The target is the PilZ domain of the flagellar brake protein YcgR from Janthinobacterium sp.

Target sequence: QRREFYRVPTPLTAPVSCTVPYTTEGVTIEVATTLHNISGGGVSLVDEKKLLSTTIGLTYQNCKIVLPGSGLITVALQVRNVLELTLTNGKSINRIGCEFINPSNGTLATVQKYIT

Starting nanobody, numbered sequentially rather than by an antibody scheme: EVQLVESGGGLVQPGGSLRLSCAASGRISSILYMAWYRQAPGKGRELVAGIFRYGYTNYADSVKGRFTISRDNAKNTLYLQMNSLRPEDTAVYYCVALILVPPGGGSSPTEPRAYWGQGTLVTVSS

The predicted pose of the binder on its target:
Amino acid sequence: QRREFYRVPTPLTAPVSCTVPYTTEGVTIEVATTLHNISGGGVSLVDEKKLLSTTIGLTYQNCKIVLPGSGLITVALQVRNVLELTLTNGKSINRIGCEFINPSNGTLATVQKYIT
Amino acid sequence: EVQLVESGGGLVQPGGSLRLSCAASGRISSILYMAWYRQAPGKGRELVAGIFRYGYTNYADSVKGRFTISRDNAKNTLYLQMNSLRPEDTAVYYCVALILVPPGGGSSPTEPRAYWGQGTLVTVSS
């Protein structure tokens, strides 16, 4: 039976950053994203620059999330779903739903502190 | 087919300036990041400067304050203004673009691809 995770939206006035290391075809960058929401099981990322692969099942290692008031976590994020959104100004963004892969107990405690 | 064409390289004296250009053409749906890399003889290719779609830039420490990256979005053209040039800036300079291109001619794009230019030689020598 699937366990439910309560998702907490991140406020626009206090955005939560997520830094995703990314290397492709001789180019290495860190992709700066923000969270749309967070739960004990994962996050939803806002990829405004569409730099991240959206392949379902892809795992991004060593992602860094700064949770205000709770701390920094380093996590592996696996892509589970993708929503492409067209904003009112015509700009297209990706919203990427991710699961935590093998998070430590310390990571989970830090996430729970933020959610509470 | 996406093509990147660099220009503006040449021979310049130490302390001089050059402006490199990189024009992107072909089937371009979205340019997400453009950058200059350089490769000196006997060394690996290294980042010089990059610019993201919405204007955020990054620079190698060795060029900060001397080089300026910029982009003309209407022309899909990347520039590198190089001032106060030193002999150690001698290298082949390469333009690269990360471009979101639909796979298979009709599928929604899922990953950006990197497209590299052929390079332009910059020689800084007295």
């Amino acid at each position: 039976q699937r366990r439910e995770f309560y998702r907490v939206p991140t406020p626009l006035t206090a955005p939560v950053s997520c830094t995703v290391p990314y290397t492709t075809e001789g180019v290495t960058i860190e992709v700066a994203t923000t969270l749309h929401n967070i739960s004990g099981g994962g996050v939803s990322l806002v990829d405004e620059k569409k730099l991240l692969s959206t392949t379902i099942g892809l795992t991004y290692q060593n992602c860094k999330i700064v949770l205000p008031g709770s701390g920094l976590i380093t996590v592996a994020l696996q892509v589970r779903n993708v929503l492409e959104l067209t904003l009112t100004n015509g700009k297209s963004i990706n919203r990427i739903g991710c699961e935590f892969i093998n998070p430590s107990n310390g990571t989970l405690a830090t996430v729970q502190k933020y959610i509470t | 087919e996406v093509q990147l064409v660099e220009s503006g390289g040449g021979l310049v004296q130490p302390g001089g300036s050059l402006r490199l250009s990189c024009a992107a053409s072909g089937r371009i749906s979205s340019i997400l990041y453009m950058a200059w890399y350089r490769q000196a003889p006997g060394k690996g290719r290294e980042l010089v400067a990059g610019i993201f779609r919405y204007g955020y830039t990054n620079y190698a420490d060795s060029v900060k304050g001397r080089f300026t990256i910029s982009r003309d979005n209407a022309k899909n053209t990347l520039y590198l203004q190089m001032n106060s040039l030193r002999p150690e800036d001698t290298a082949v300079y390469y333009c690269v673009a990360l471009i979101l291109v639909p796979p298979g001619g009709g599928s929604s794009p899922t990953e950006p691809r990197a497209y590299w230019g052929q390079g332009t030689l910059v020689t800084v020598s007295s």

All structures and binding changes here are computed predictions, not lab measurements.

Q: What does Y33M+F52Y+T110S+E111I do to the starting design? The binder's Tyr33 (CDR1) rests on target Val27 and Ile29, and its Phe52 (CDR2) on Ile29 and Leu51. In CDR3, Thr110 has no stable contact, while Glu111 hydrogen-bonds to target Thr55.

A: This variant is expected to be a weaker binder, so the starting design remains the baseline. It has no reliable predicted pose, leaving no new contacts to explain the loss.

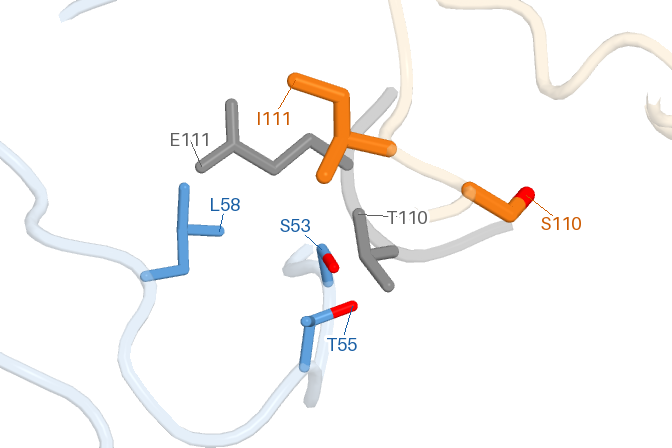
E111I and T110S near target Ser53, Thr55 and Leu58, with the old binder overlaid on the new pose, old side chains gray, new ones orange and target residues blue. Throughout, dashed lines are the polar contacts of just the one model drawn; some don't hold up in repeat predictions, and the text doesn't count them.

Q: How about P112R alone? In the binder's CDR3, Pro112 sits against target Tyr22.

A: A stronger binder is expected, and this becomes the baseline. Arg112 keeps the Tyr22 contact and hydrogen-bonds to the target backbone at Lys50, Leu51 and Leu52. Unlike proline, arginine carries hydrogen-bond donors on a long arm, which may outweigh the packing lost between binder Leu98 and target Val27, and between binder Ala114 and target Glu25.

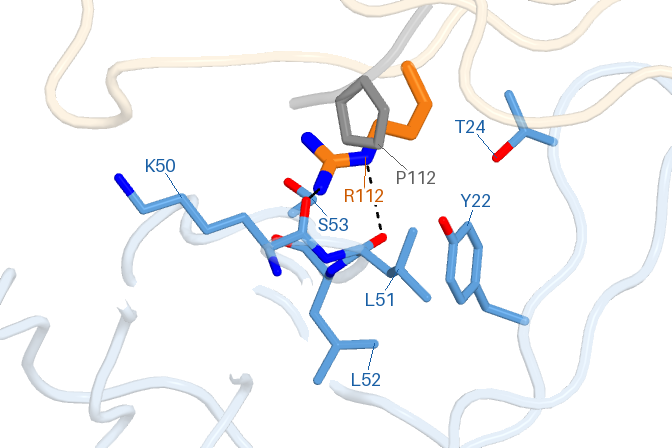
P112R among target Tyr22, Thr24, Lys50, Leu51, Leu52 and Ser53.

Q: What happens with Y54E+S107L+P109Y? The binder's Tyr54 (CDR2) leans on target Lys49, while Ser107 and Pro109 in CDR3 have no consistent partner.

A: Predicted binding is about the same, and the baseline stays. Glu54 still meets Lys49, Leu107 stays free, and Tyr109 settles on target Thr54 and Thr55. Binder Arg113 also packs against target Glu25, but the added contacts bring no net gain.

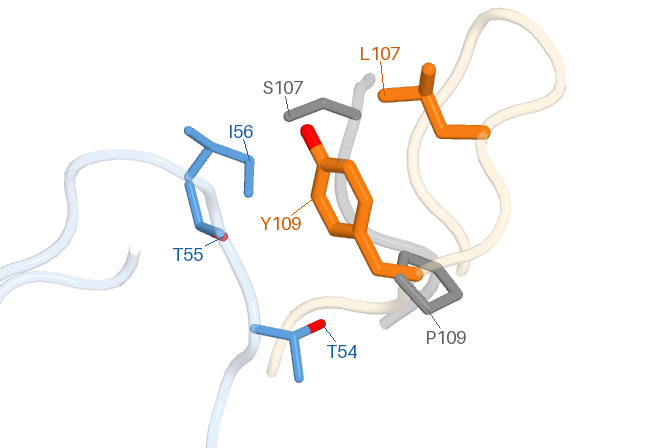
P109Y and S107L with target Thr54, Thr55 and Ile56.

Q: And L98F+S108L+R112H+R113N, all in CDR3? Binder Arg112 holds target Tyr22 and the Lys50 to Leu52 backbone. The others only graze the target: Leu98 at Tyr22, Thr24 and Ile29, Ser108 at Thr54, and Arg113 at Glu25.

A: The variant is expected to be a much weaker binder and is dropped. No dependable pose emerges. Histidine may fall short of arginine's backbone partners, but any of the swaps could be responsible.

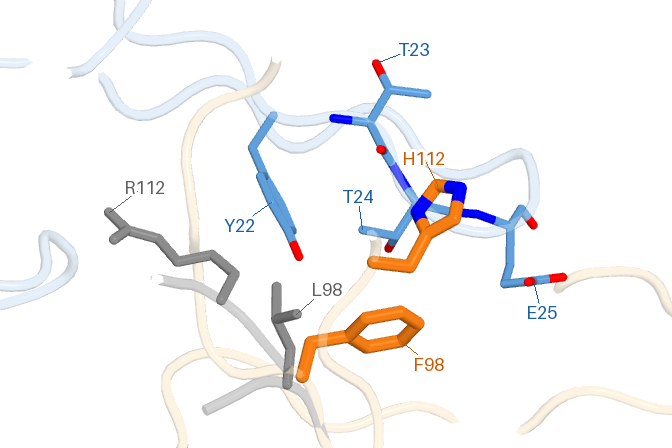
R112H and L98F near target Tyr22 to Glu25, with the old binder overlaid on the new pose.

Q: What comes of S108N+T110S+R113T? The binder's Ser108, Thr110 and Arg113 brush target Thr54, Ser53 and Glu25, respectively.

A: The expectation is a weaker binder, so the baseline holds. With the pose uncertain, contacts cannot say why, though even lightly touching residues might help shape CDR3.

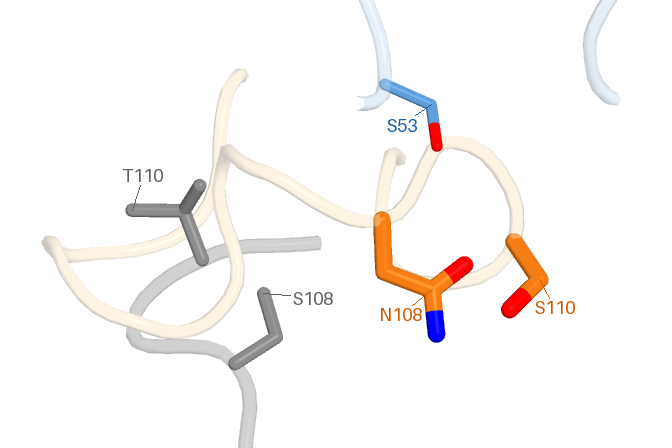
S108N and T110S near target Ser53, with the old binder superimposed on the new pose.

Q: How does L98K+S108Y+P109N+R112Y fare? Binder Leu98 skims target Tyr22, Thr24 and Ile29, and Ser108 skims Thr54. Pro109 has no regular contact, while Arg112 engages target Tyr22 and the Lys50 to Leu52 backbone.

A: It is expected to be a far weaker binder and is set aside. It cannot be placed reliably on the target. A charged lysine near hydrophobic target residues is one possible cost, though that swap is not isolated.

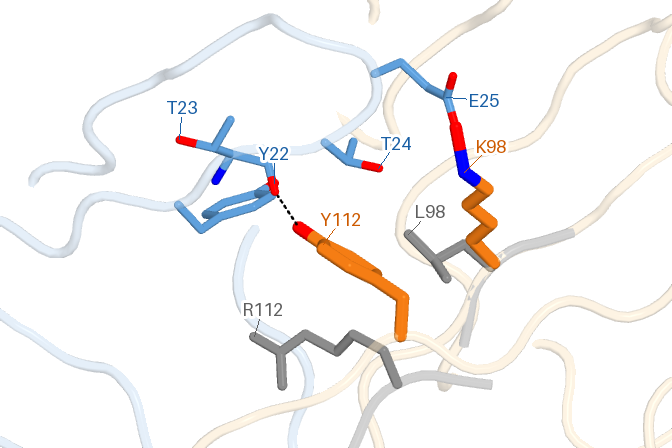
R112Y and L98K near target Tyr22 to Glu25, with the old binder laid over the new pose.

Q: What about the single swap I99K? Ile99, in the binder's CDR3, makes no lasting contact with the target.

A: A weaker binder is expected, and Ile99 stays. Lys99 finds no partner either, but the pose shifts, bringing binder Tyr54 onto target Leu51 and binder Leu100 onto target Tyr22 and Ile29. The effect is probably indirect, perhaps because isoleucine supports the loop's shape.

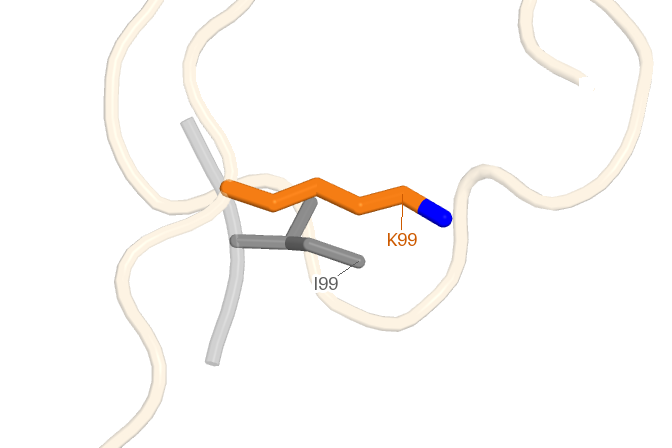
I99K, with no target residue close enough to be drawn.

Q: Where does I28T+S107P+S108T+R112P lead? Binder Ile28 (CDR1) and Ser107 lack stable contacts, and Ser108 grazes target Thr54. Arg112 meets target Tyr22 and the Lys50 to Leu52 backbone.

A: This variant is expected to bind about as well as the baseline, which is retained. Pro112 rests on target Tyr22 and Thr24, Pro107's backbone hydrogen-bonds to target Thr54, and neither new threonine engages. Binder Tyr54 gains target Leu51, and binder Leu100 gains Leu51 and Leu52. These additions may offset the lost arginine bonds.

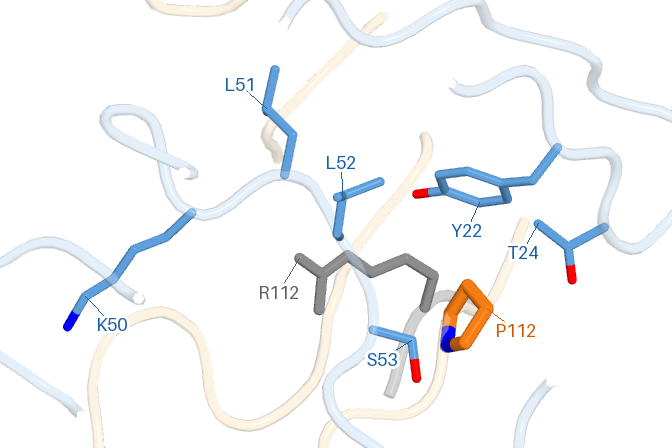
R112P with target Tyr22, Thr24 and Lys50 to Ser53.

Q: What is the effect of Y33M+R112S+R113H+A114R? Binder Tyr33 covers target Val27 and Ile29, and Arg112 holds Tyr22 and the Lys50 to Leu52 backbone. Binder Arg113 brushes target Glu25, to which Ala114's backbone hydrogen-bonds.

A: A much weaker binder is expected, and none of the swaps is kept. There is no trustworthy pose, and with several contact positions changed together, the blame cannot be divided.

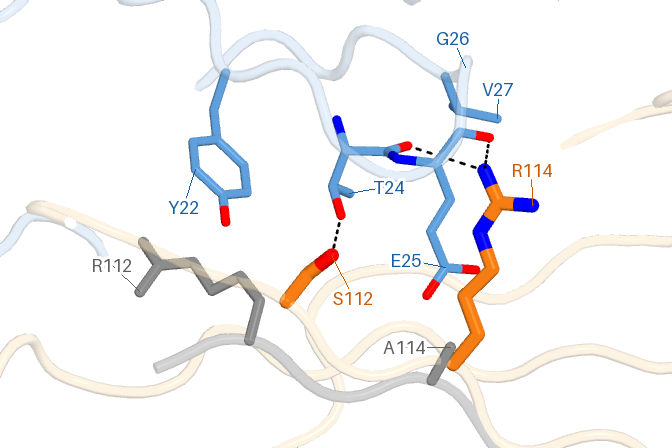
R112S and A114R near target Tyr22 and Thr24 to Val27, with the old binder overlaid on the new pose.

Q: How does F52Y+S108N+T110H+R112N compare? Binder Phe52 sits on target Ile29 and Leu51, while Ser108 and Thr110 lightly touch target Thr54 and Ser53, respectively. Arg112 contacts target Tyr22 and the Lys50 to Leu52 backbone.

A: This one is expected to be a weaker binder, leaving the baseline unchanged. Tyr52 keeps the old ring's partners, Asn108 grazes target Thr55, and His110 grazes target Thr24 and Leu58. Asn112 packs and hydrogen-bonds with target Tyr22 and Thr24. Binder Tyr56 does the same with target Lys49, and Pro109 meets target Leu58. These gains may not cover the loss of arginine's bonds to the target backbone, though no swap is isolated.

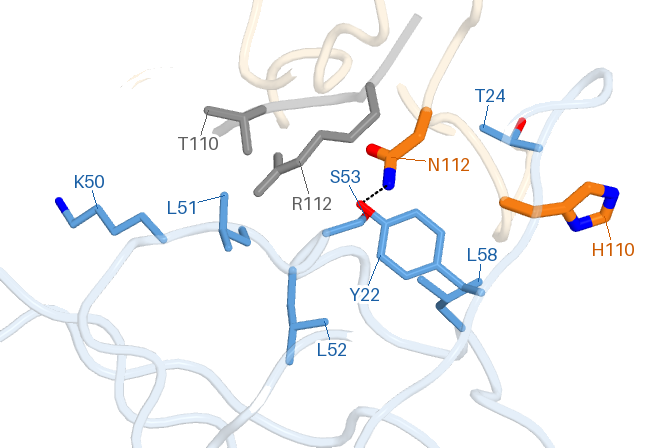
R112N and T110H with target Tyr22, Thr24, Lys50 to Ser53 and Leu58.

Q: What does Y33M do by itself? The binder's Tyr33 lies against Val27 and Ile29 on a target strand.

A: It is expected to make a far weaker binder, so Tyr33 remains. No reliable pose is found. A broad, rigid ring probably covers these branched hydrophobic side chains better than flexible methionine, which could also help explain both earlier variants containing Y33M.

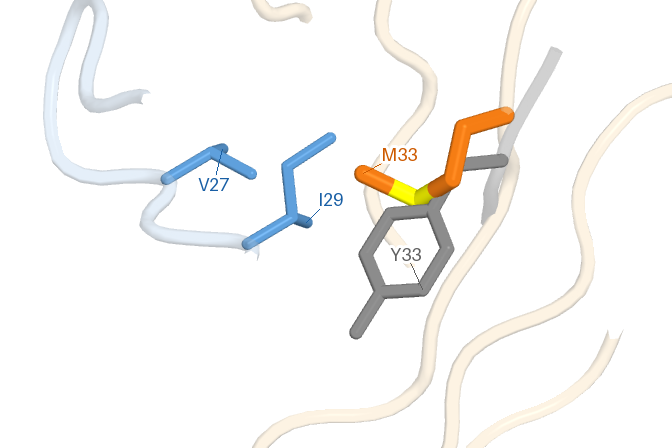
Y33M beside target Val27 and Ile29.

Q: What follows from L32I+F52Y+S108Y? Binder Leu32 (CDR1) rests against target Leu51, and Phe52 against both Ile29 and Leu51. Ser108 just reaches target Thr54.

A: The variant is expected to be a much stronger binder, and all three swaps enter the baseline. Ile32 and Tyr52 keep the old packing, Tyr52 adds a hydrogen bond to the backbone of target Glu30, and Tyr108 skims target Glu84. Binder Tyr54 and Leu100 close in on target Leu51, and binder Leu98 on target Tyr22.

The hydroxyl of Tyr52 and the fuller packing around Leu51 are plausible contributors. Yet F52Y and S108Y have each appeared in variants predicted to be weaker, so the credit belongs to the combination.

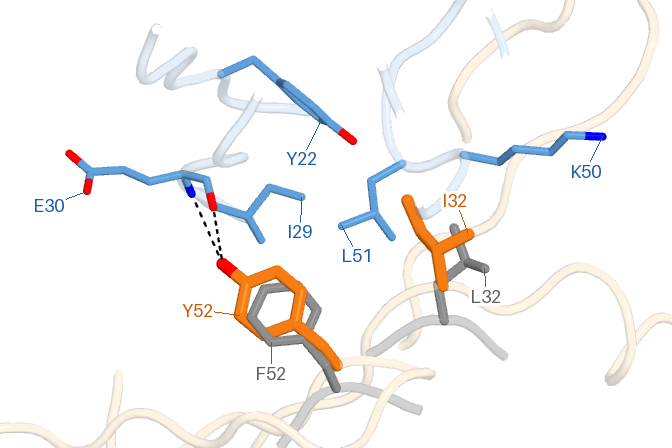
F52Y and L32I with target Tyr22, Ile29, Glu30, Lys50 and Leu51.

Q: And P103V+G104S+G106S+P109Q, in CDR3? Binder Pro103, Gly104 and Gly106 have no regular partners, while Pro109 now lies against target Thr54 and Thr55.

A: The expectation is a stronger binder, and it becomes the baseline. Gln109 extends the packing to target Ile56 and hydrogen-bonds to its backbone, and the backbone of binder Tyr108 gains a bond to target Thr54. Val103 only brushes target Thr55, and both new serines stay free. Glutamine's reach and amide group seem well suited to this target loop, although the other swaps may help by reshaping CDR3.

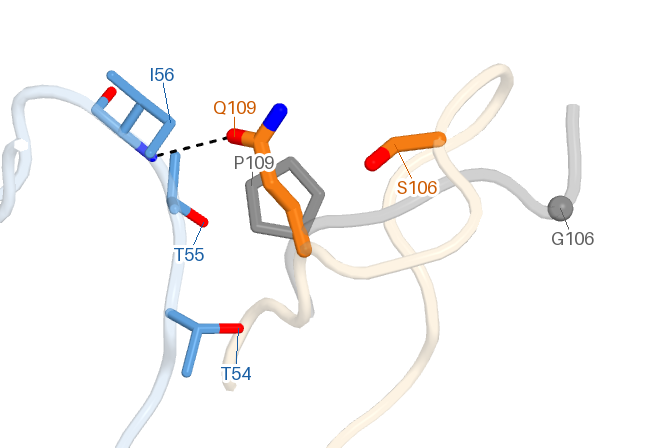
P109Q and G106S with target Thr54, Thr55 and Ile56.

Q: What does R112P do alone? In this baseline, binder Arg112 lies against target Tyr22, Thr24 and Ser53, and hydrogen-bonds to Thr24.

A: Predicted binding is essentially unchanged, and Arg112 stays. Pro112 still covers Tyr22 and Thr24. Binder Arg53 loses its bond to the backbone of target Lys50, and binder Tyr54 and Leu100 let go of target Leu51 and Leu52, respectively. Arginine may matter less at 112 now that it no longer holds the Lys50 to Leu52 backbone and the interface has grown elsewhere.

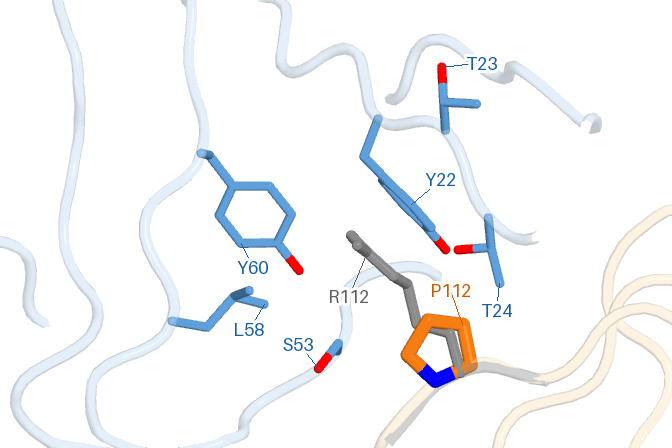
R112P among target Tyr22, Thr23, Thr24, Ser53, Leu58 and Tyr60.

Q: How about I31T+R53S+Y108T? Binder Ile31 (CDR1) has no lasting contact, and Arg53 (CDR2) hydrogen-bonds to the target backbone at Lys49 and Lys50. Tyr108 leans on target Ile56 and bonds to Thr54 through its own backbone.

A: It is expected to be neither a stronger nor a weaker binder, so the baseline stands. Thr31 stays free, Ser53 only grazes target Leu51, and binder Leu100 loses target Leu52. Thr108 keeps the backbone bond and rests on target Val82. This suggests that Arg53's bonds are dispensable here, and that position 108 does not need a ring.

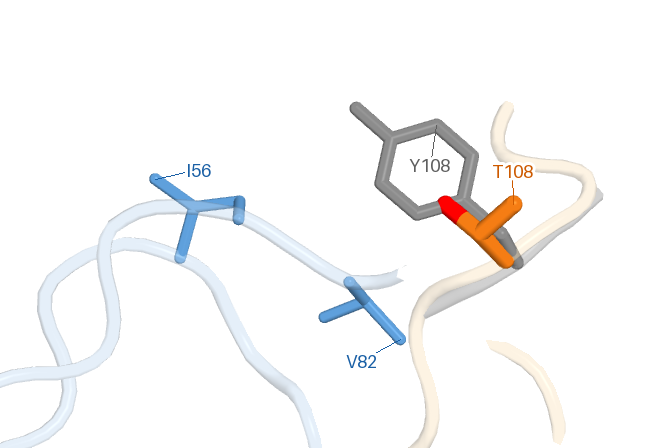
Y108T with target Ile56 and Val82.

The best design overall carries L32I+F52Y+P103V+G104S+G106S+S108Y+P109Q+P112R. Its interface is predicted with confidence, and it is expected to be a far stronger binder than the starting nanobody.

Final sequence: EVQLVESGGGLVQPGGSLRLSCAASGRISSIIYMAWYRQAPGKGRELVAGIYRYGYTNYADSVKGRFTISRDNAKNTLYLQMNSLRPEDTAVYYCVALILVPVSGSSYQTERRAYWGQGTLVTVSS

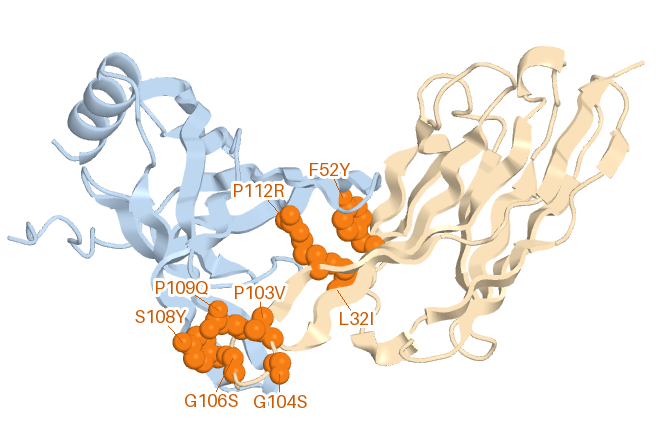
The final complex, with the target pale blue, the binder pale orange and the side chains that differ from the start as orange spheres.

The predictions favor a binder that covers target Val27, Ile29 and Leu51 with aromatic and aliphatic side chains. The clearest case is binder Tyr33, on Val27 and Ile29. Binder Tyr37, Val96 and Trp116 also meet Val27, though they are never varied. Binder Ile32, Tyr52, Tyr54 and Leu100 surround Leu51, with Tyr52 also bonding to the target backbone, and Leu98 spans target Tyr22, Thr24 and Ile29.

Along the target's Ser53 to Ile56 loop, they favor hydrogen-bond partners in CDR3: Gln109, Thr110 and the backbone at 108. Position 112 should pack against target Tyr22. Arginine helps there in the starting design, while proline does about as well in the final one.

The predictions argue most directly against methionine at 33 and lysine at 99, even though 99 has no stable target contact. Every variant that changes Leu98, Thr110 or Arg113, or puts anything but arginine or proline at 112, is also expected to be a weaker binder, but those swaps always come with others, so that warning is less certain.